A helix-borne tyrosine stands out on this face of a bacterial class II aldolase, flanked by charged side chains and by loops rich in aspartate. The aldolase is our target, and the binder is a nanobody, with both numbered sequentially along the chain. All structures and effects on binding here are computed estimates that have not been tested by experiment.

Target sequence: MSVGEVRQGGLKVWSPSVTPPIGVDLTEEQTLAVAFRHLAAIGFAENMAGHITWQPDGRAEMLVNPWGLWWQELTASDICTVDGTARVVRGRWDVTPAIHIHTELHRVRDDARVVIHNHPYYVSLIAALGKLPELVHQTGSLFLDDMCFVETYDGEVDSAPRARELAERIGTANLTILANHGVIATGGTVAEAVYRAASIDRVCKLAYQVMLTGREPTAMNRSDMYGMKASLIERAADVYWAGAARMTIKADPDVLT

Starting nanobody: QVQLQESGGGLVQAGGSLRLSCVASGRNFSQIPIVWFRQAPGKERKFVAAIHRRKTYYAESVKGRFTISRDNAKNTVHLQMNSLKPEDTAVYYCHSFQGSRRGGYWGKGTQVTVSS

In silico complex, binder last:
């Protein structure tokens, strides 16, 4: 048996013989708490703002952060479970009913099992400019053909009809930038959604900094971007997640409580 | 869940033509990007062509010879391959980046062999 080789779609590519694990089996609540802490540590830290919802495939209930706690303080025991009407069925805290876009995306998209919304700084800068970030770095290939920009609408998405309109506008995009607001990132797993959320703020930082120079960035070859996107989706999200989780737990093991 | 099935491969002489099909099952087919890749034995897979909504894109090596198209009524993407060359010999895969499956969705592939 050839160690370090795997087939992918009939393809033989190099792969490691050992992938460094998280080192502990996480519950669903622990997984989400780790995701909150990691994202907060890298800039998803606008006080109590934002949500992550996770509706595992085939389940009617979803996990979510409670109202009023900041992402950097969340532990597994703070995670709430809500039903399809956003009513808390497990957990010691209340959950805002104003998560309609989360519930609607879970309802209409089989591939949106995790939905992340927050206002990270560089996404917020790009959102204020009324546009999507220019993809100027290889990691930006993750977002090729996968972004949506939504023009300003007044207020929060605070009703089911408004959430349906937004979800229709989003369509199949896994990354949406809301004008003057923030970002919605989706994934089929926590690892995928976290990877997209983490990556987009860095992509926006790079795009914004290039814009400040007033110079034209070097164009990326689109053919290479499709190949890179396939590689990033296939190989990077789980490895990123395992590393993020190890570092988060090492820094603050009380996240698991 | 999106499932992808390629067909239309085969043996053809240089200068000939083949038409590949990728049939998708699942929702939102018309809205998702579909990408063709190919892989020759012992080589890395390479991008061939993509279609997203109304826009099409091609690798430089196939531009002008290959045409990608989409039939939303039949949930099918086609790759019309004309003026085939021996270097086009490969397994051709259709791929979707969308969906809940880790690494996206890949078809099983269809062999194209171009003899001189």
């Amino acid at each position: 048996m050839s160690v370090g080789e795997v087939r992918q779609g009939g393809l033989k590519v190099w792969s490691p013989s050992v992938t460094p694990p998280i080192g502990v089996d996480l519950t669903e609540e622990q997984t989400l708490a780790v995701a909150f802490r990691h994202l907060a540590a890298i800039g998803f830290a606008e006080n109590m703002a934002g949500h992550i919802t996770w509706q595992p495939d085939g389940r009617a209930e979803m996990l979510v952060n409670p109202w009023g706690l900041w992402w950097q303080e969340l532990t597994a025991s703070d995670i709430c479970t809500v039903d399809g009407t956003a009513r808390v069925v497990r957990g010691r805290w209340d959950v805002t009913p104003a998560i309609h876009i989360h519930t609607e995306l879970h309802r209409v998209r089989d591939d949106a099992r995790v939905v992340i919304h927050n206002h990270p700084y560089y996404v917020s800068l790009i959102a204020a400019l009324g546009k999507l970030p220019e993809l100027v770095h290889q990691t930006g290939s993750l977002f090729l053909d996968d972004m949506c920009f939504v023009e300003t609408y007044d207020g929060e998405v605070d009703s089911a009809p408004r959430a349906r309109e937004l979800a229709e506008r989003i369509g199949t995009a896994n990354l949406t930038i809301l004008a003057n607001h923030g970002v919605i990132a989706t994934g089929g797993t926590v690892a995928e959604a976290v990877y997209r959320a983490a990556s987009i703020d860095r992509v926006c930082k790079l795009a914004y900094q290039v814009m400040l120079t007033g110079r034209e960035p070097t164009a990326m070859n689109r053919s290479d971007m499709y190949g890179m996107k396939a590689s990033l989706i296939e190989r990077a999200a789980d490895v990123y997640w395992a590393g993020a989780a190890r570092m988060t737990i090492k820094a603050d093991p009380d996240v698991l409580t | 869940q999106v499932q992808l099935q390629e067909s239309g491969g085969g043996l053809v002489q240089a200068g000939g033509s083949l038409r590949l099909s990728c049939v998708a099952s699942g929702r939102n087919f018309s809205q998702i990007p579909i990408v063709w890749f190919r892989q020759a034995p012992g080589k890395e897979r390479k991008f061939v062509a993509a279609i997203h909504r109304r826009k099409t894109y091609y690798a430089e090596s196939v531009k002008g010879r290959f045409t990608i198209s989409r039939d939303n009524a039949k949930n099918t993407v086609h790759l019309q391959m004309n003026s085939l060359k021996p270097e086009d010999t490969a397994v051709y895969y259709c791929h979707s980046f969308q969906g809940s499956r880790r690494g996206g969705y890949w078809g099983k592939g269809t062999q194209v062999t171009v003899s001189s």

That tyrosine is the target's Tyr226, initially covered by the binder's Val35, Phe37, Phe47, Ala50, Tyr57 and Phe97. Each round mutates the binder and compares the result with the baseline, the best design so far.

Round 1. What does Phe97Leu do in CDR3?

Prediction: It ranks higher and becomes the baseline. Leucine keeps the ring's packing against target Tyr226, Lys229, Ala230 and Ile233, and its backbone gains a hydrogen bond to Lys229. The smaller side chain may let the loop settle against this helix, although binder Gln98 stops packing on target Thr172.

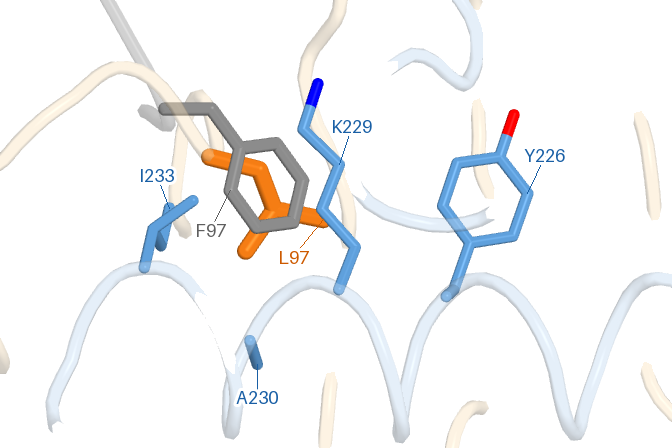
Phe97Leu beside target Tyr226, Lys229, Ala230 and Ile233, with the old side chain gray, the new one orange and target residues blue. Dashes in these pictures mark polar contacts in a single prediction; only those that persist from model to model count as bonds in the text.

Round 2. How does Arg101Lys fare in CDR3?

Prediction: It is harmless but no better, so the baseline stays. Arginine only grazes target Gly188 and Glu192, whereas lysine forms a salt bridge with Asp238 and a backbone hydrogen bond to Glu192. New contacts need not add up to a gain.

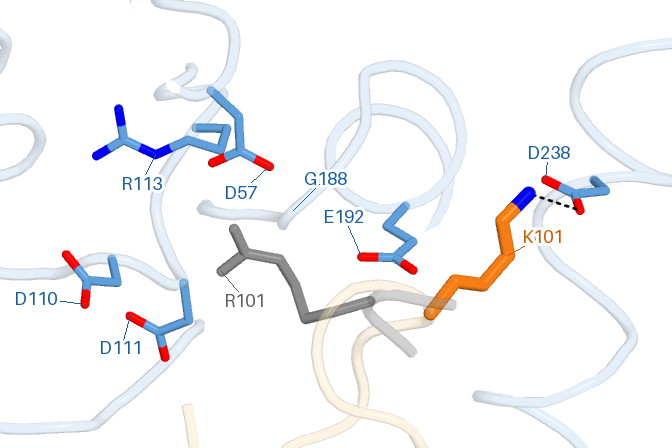
Arg101Lys with target residues including Glu192 and Asp238.

Round 3. What follows from Pro33Glu/Ser100Asn/Tyr105Phe?

Prediction: The trio comes out behind and is dropped. In CDR1, Glu33 pairs with target Lys229 but brings a negative charge close to Asp145, where proline packed without one. In CDR3, Asn100 finds no stable partner, while Phe105 keeps tyrosine's packing on target Ile233 and Glu234. The pose shifts. Repulsion may contribute, but no mutation is tested alone.

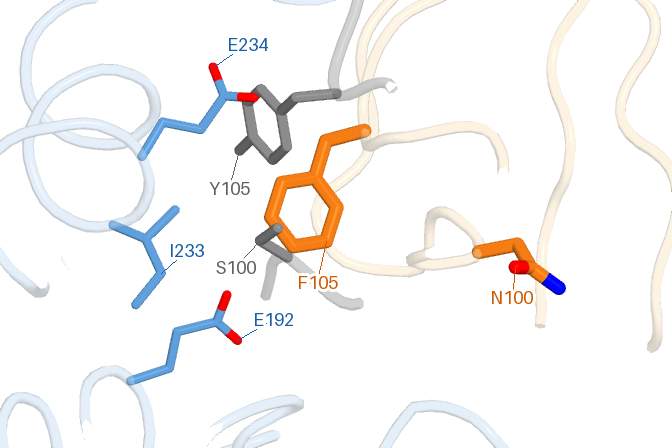
Tyr105Phe and Ser100Asn near target Glu192, Ile233 and Glu234, with the old binder overlaid on the new pose.

Round 4. What about Tyr57Arg/Leu97Gly/Tyr105Leu?

Prediction: This set ranks lower and is discarded. Arg57 in CDR2 puts a positive charge beside target Arg222. Gly97 keeps the backbone bond to target Lys229 but gives up leucine's packing, and Leu105 merely brushes Glu234. Lost packing and repulsion are both plausible causes.

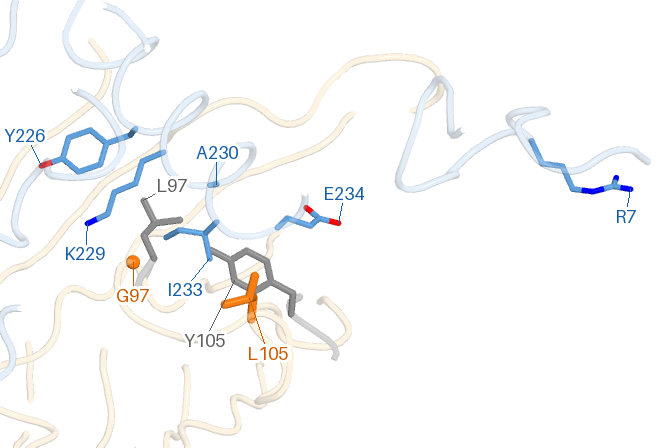
Leu97Gly and Tyr105Leu near target Tyr226, Lys229, Ala230, Ile233 and Glu234.

Round 5. What is the effect of His52Asn in CDR2?

Prediction: It is harmful, and His52 stays. Both side chains pack on target Asp145, and asparagine even adds a hydrogen bond to it. The contacts do not explain the decline.

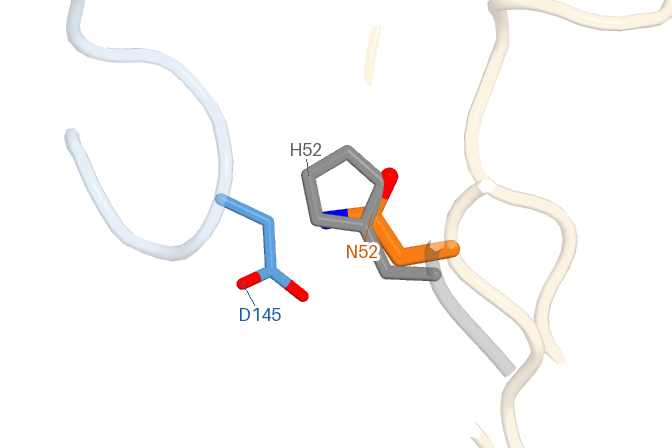
His52Asn beside target Asp145.

Round 6. How does Gln31Tyr fare in CDR1?

Prediction: It is tolerated, leaving the baseline unchanged. Glutamine skims target Gly171 and Thr172, and tyrosine skims only Thr172. The ring seems to find little to pack against.

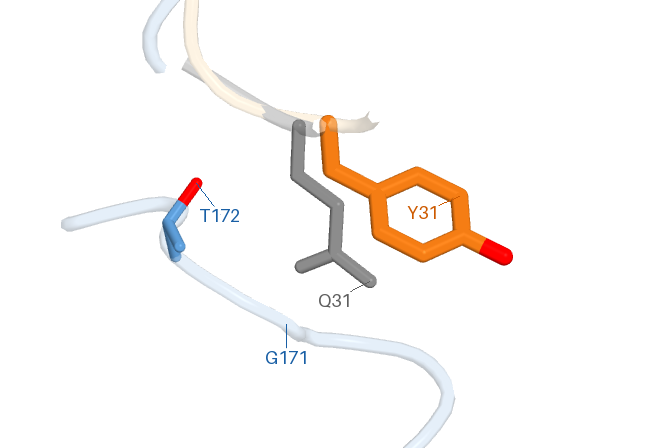
Gln31Tyr near target Gly171 and Thr172.

Round 7. What happens with His52Asn/Leu97Phe/Gln98Arg?

Prediction: The combination comes out ahead and is the new baseline. Gln98 made only glancing contacts, but Arg98 forms a salt bridge with target Asp146, hydrogen-bonds to Thr172 and the Asp145 backbone, and packs on Ala173. In a shifted pose, Phe97 lies against target Asp145, Asp146 and Lys229, its backbone bonded to Asn174. Asn52 again bonds to Asp145.

Arginine suits these acidic loops and is a plausible contributor, though its effect is not isolated. Asn52 alone ranked lower, and Phe97 reverses an earlier gain, so context may matter.

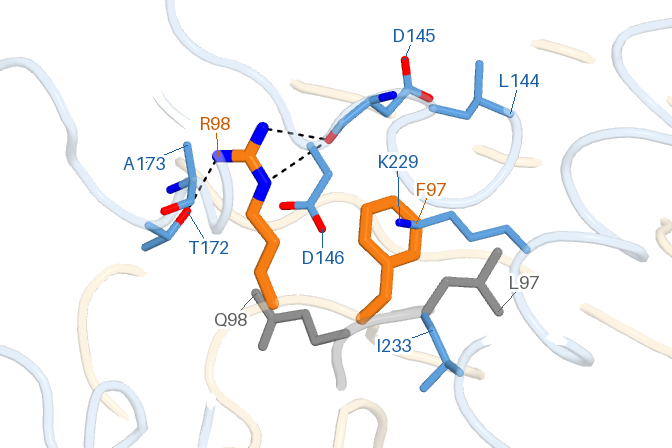
Leu97Phe and Gln98Arg among target Asp145, Asp146, Thr172, Ala173 and Lys229.

Round 8. What does Gly103Leu do in CDR3?

Prediction: It is severely damaging and is dropped. Glycine's backbone bond to target Glu192 gives way to leucine packing on Gln8. The pose moves, and binder Phe97 leaves target Asp145 and Asp146. The loop may need glycine's small size or backbone freedom here.

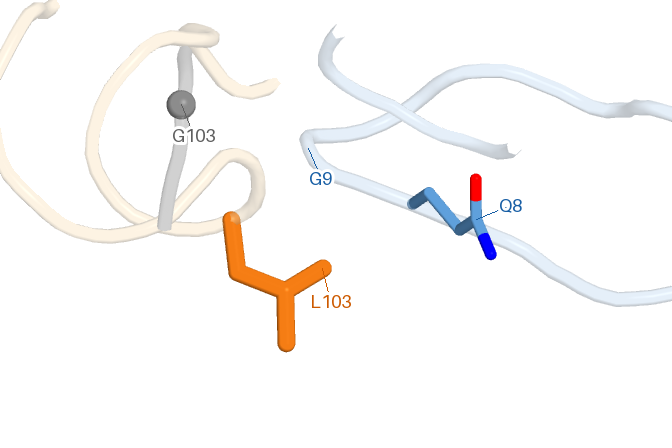
Gly103Leu near target Gln8 and Gly9, with the old binder overlaid on the new pose.

Round 9. And Gly104Met, one position along?

Prediction: It ranks lower, so glycine remains. Gly104 lightly touches target Ile233, while methionine makes no lasting contact. The pose shifts, and binder Arg101 loses its salt bridge to target Asp110. The cost probably comes through loop shape.

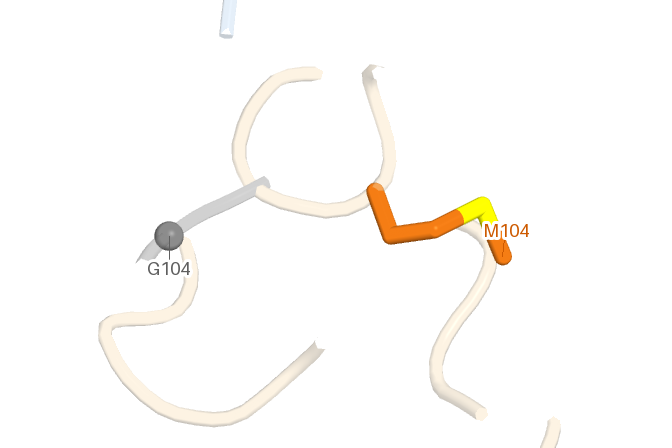
Gly104Met, with the old binder overlaid on the new pose and no target residue close enough to draw.

Round 10. How does Arg101Gly compare?

Prediction: It comes out behind and is not kept. In this baseline, Arg101 forms salt bridges with target Asp57 and Asp110 and packs on Asp111. Glycine offers only a backbone bond to Glu192, and the pose changes. Together with lysine's earlier tolerance, this suggests that a long, positive side chain is useful here.

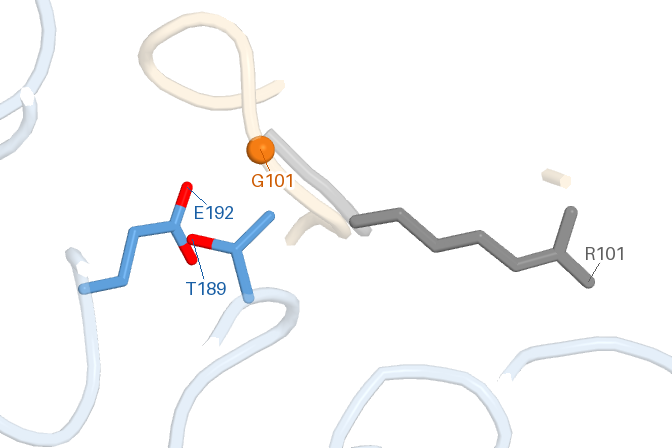
Arg101Gly near target Thr189 and Glu192, with the old binder overlaid on the new pose.

Round 11. What comes of Gln31Leu/Arg98Gln/Ser100Gly?

Prediction: The set ranks far lower and is discarded. Leu31 cannot make glutamine's hydrogen bond to the target's Thr172 backbone. Gln98 bonds to target Asp146 and Thr172 but lacks the salt bridge, while residue 100 remains marginal. The result fits a role for Arg98 without proving one.

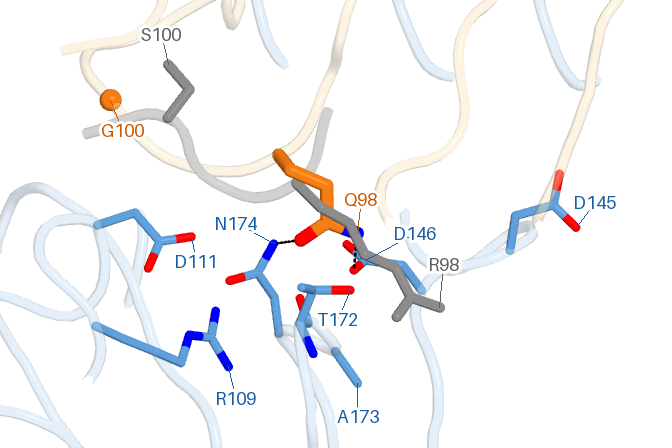
Arg98Gln and Ser100Gly near target Asp111, Asp145, Asp146 and Thr172.

Round 12. What is the effect of Arg102Ser in CDR3?

Prediction: It is tolerated without improving on the baseline, so arginine stays. Serine hydrogen-bonds to target Glu192, which arginine only grazes in this comparison. The charge appears dispensable.

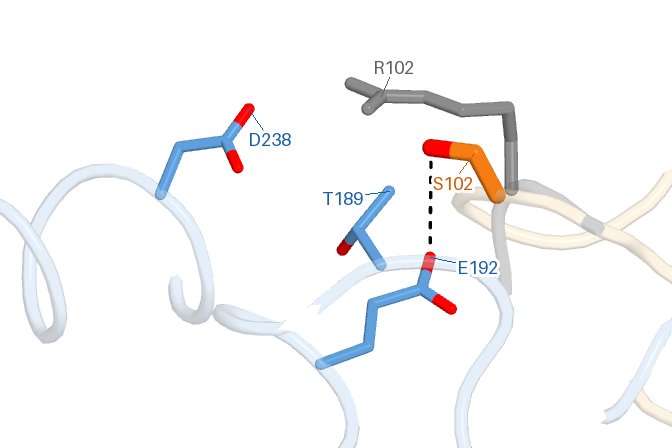
Arg102Ser near target Thr189, Glu192 and Asp238.

Round 13. What does Ile32Arg do in CDR1?

Prediction: It is advantageous and is carried forward. Both residues pack on target Thr172. Elsewhere, binder Gln39 gains packing on target Leu11, and binder Gly99 loses a backbone bond to target Asp111. Positive charge may suit the acidic surroundings, but no new salt bridge appears, and the contacts leave the gain unexplained.

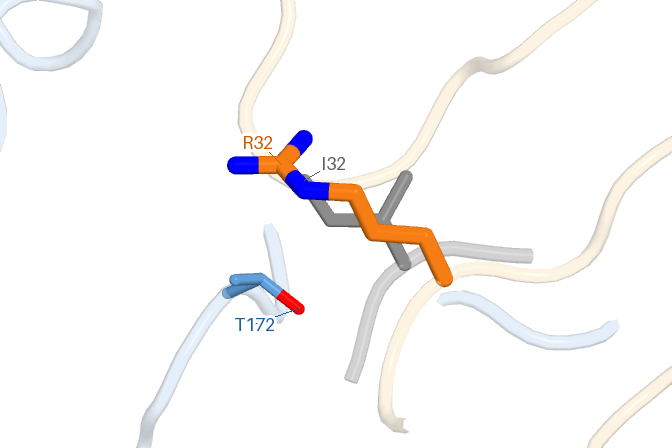
Ile32Arg beside target Thr172.

Round 14. How does Phe97Tyr/Arg102Asn/Gly103Leu fare?

Prediction: It falls far behind and is rejected. In a shifted pose, Tyr97 leaves target Asp145 and Asp146 for the helix, bonding to the Tyr226 backbone. Asn102 loses the links to target Glu192 and Asp238 that arginine makes in this baseline, and Leu103 has no stable contact. Gly103Leu was very damaging alone, so it may account for much of the loss.

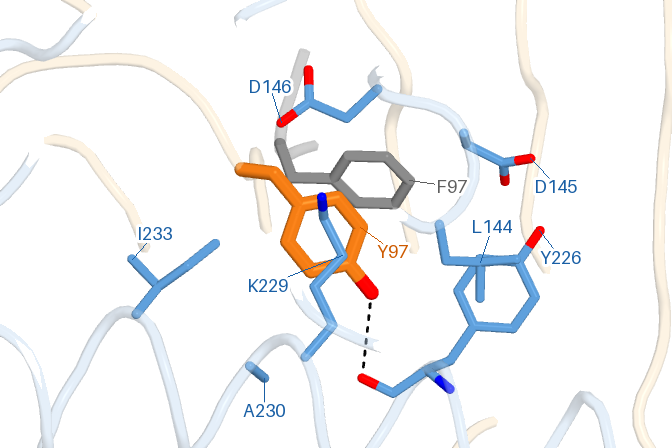
Phe97Tyr among target Asp145, Asp146, Tyr226, Lys229, Ala230 and Ile233.

Round 15. What happens with Tyr105Glu in CDR3?

Prediction: It is very harmful, and tyrosine is retained. Tyr105 only brushes target Asp111, and glutamate makes no steady contact, so lost contacts explain little. A negative charge near this acidic surface, or a disturbed loop, could be responsible.

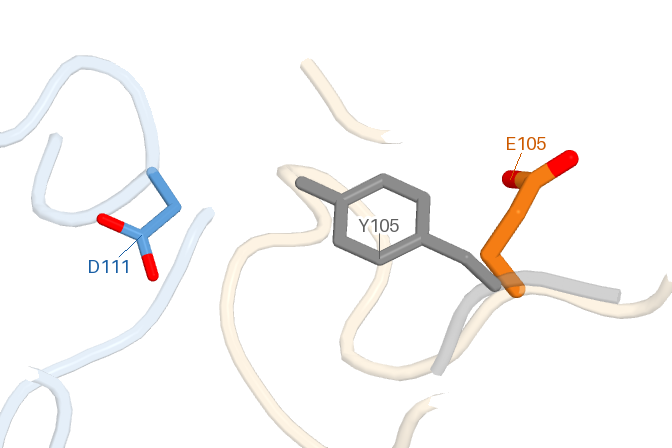
Tyr105Glu near target Asp111.

The best design overall comes from round 13 and carries Ile32Arg/His52Asn/Gln98Arg relative to the start. It ranks far higher than the starting nanobody, and its interface is predicted with confidence.

Final nanobody: QVQLQESGGGLVQAGGSLRLSCVASGRNFSQRPIVWFRQAPGKERKFVAAINRRKTYYAESVKGRFTISRDNAKNTVHLQMNSLKPEDTAVYYCHSFRGSRRGGYWGKGTQVTVSS

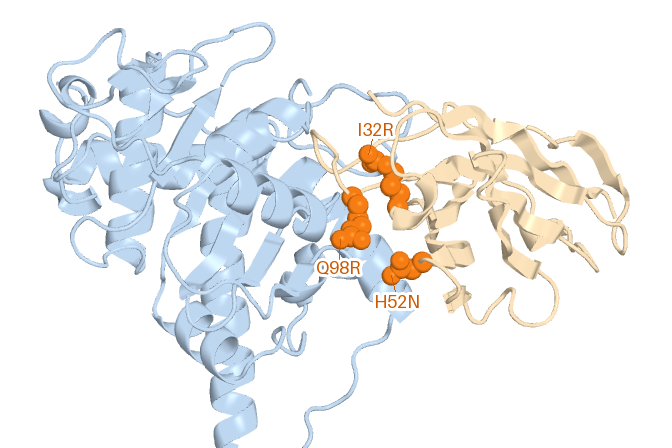
The final complex, with the target pale blue, the binder pale orange and side chains that differ from the start as orange spheres.

For this target, the predictions favor a largely aromatic cover for Tyr226, supplied by binder Val35, Phe37, Phe47, Ala50, Tyr57 and Phe97. Binder Gln39, Arg45, Tyr93 and Trp106 pack around target Leu11. Most of these positions were never varied. Position 97 suits a hydrophobic side chain, leucine or phenylalanine depending on context.

At the target's acidic loops, the favored design has long, positive side chains: Arg98 for Asp146, and Arg101 for Asp57 and the Asp110 region. It also places Gln31 and Arg32 against target Thr172. Asn52 meets target Asp145, but is favored only as part of a combination.

The predictions argue for keeping binder Gly103, Gly104 and Tyr105. They argue against bulk at those glycines, glycine at 101 and glutamate at 105, and more tentatively against like charges beside target Asp145 or Arg222.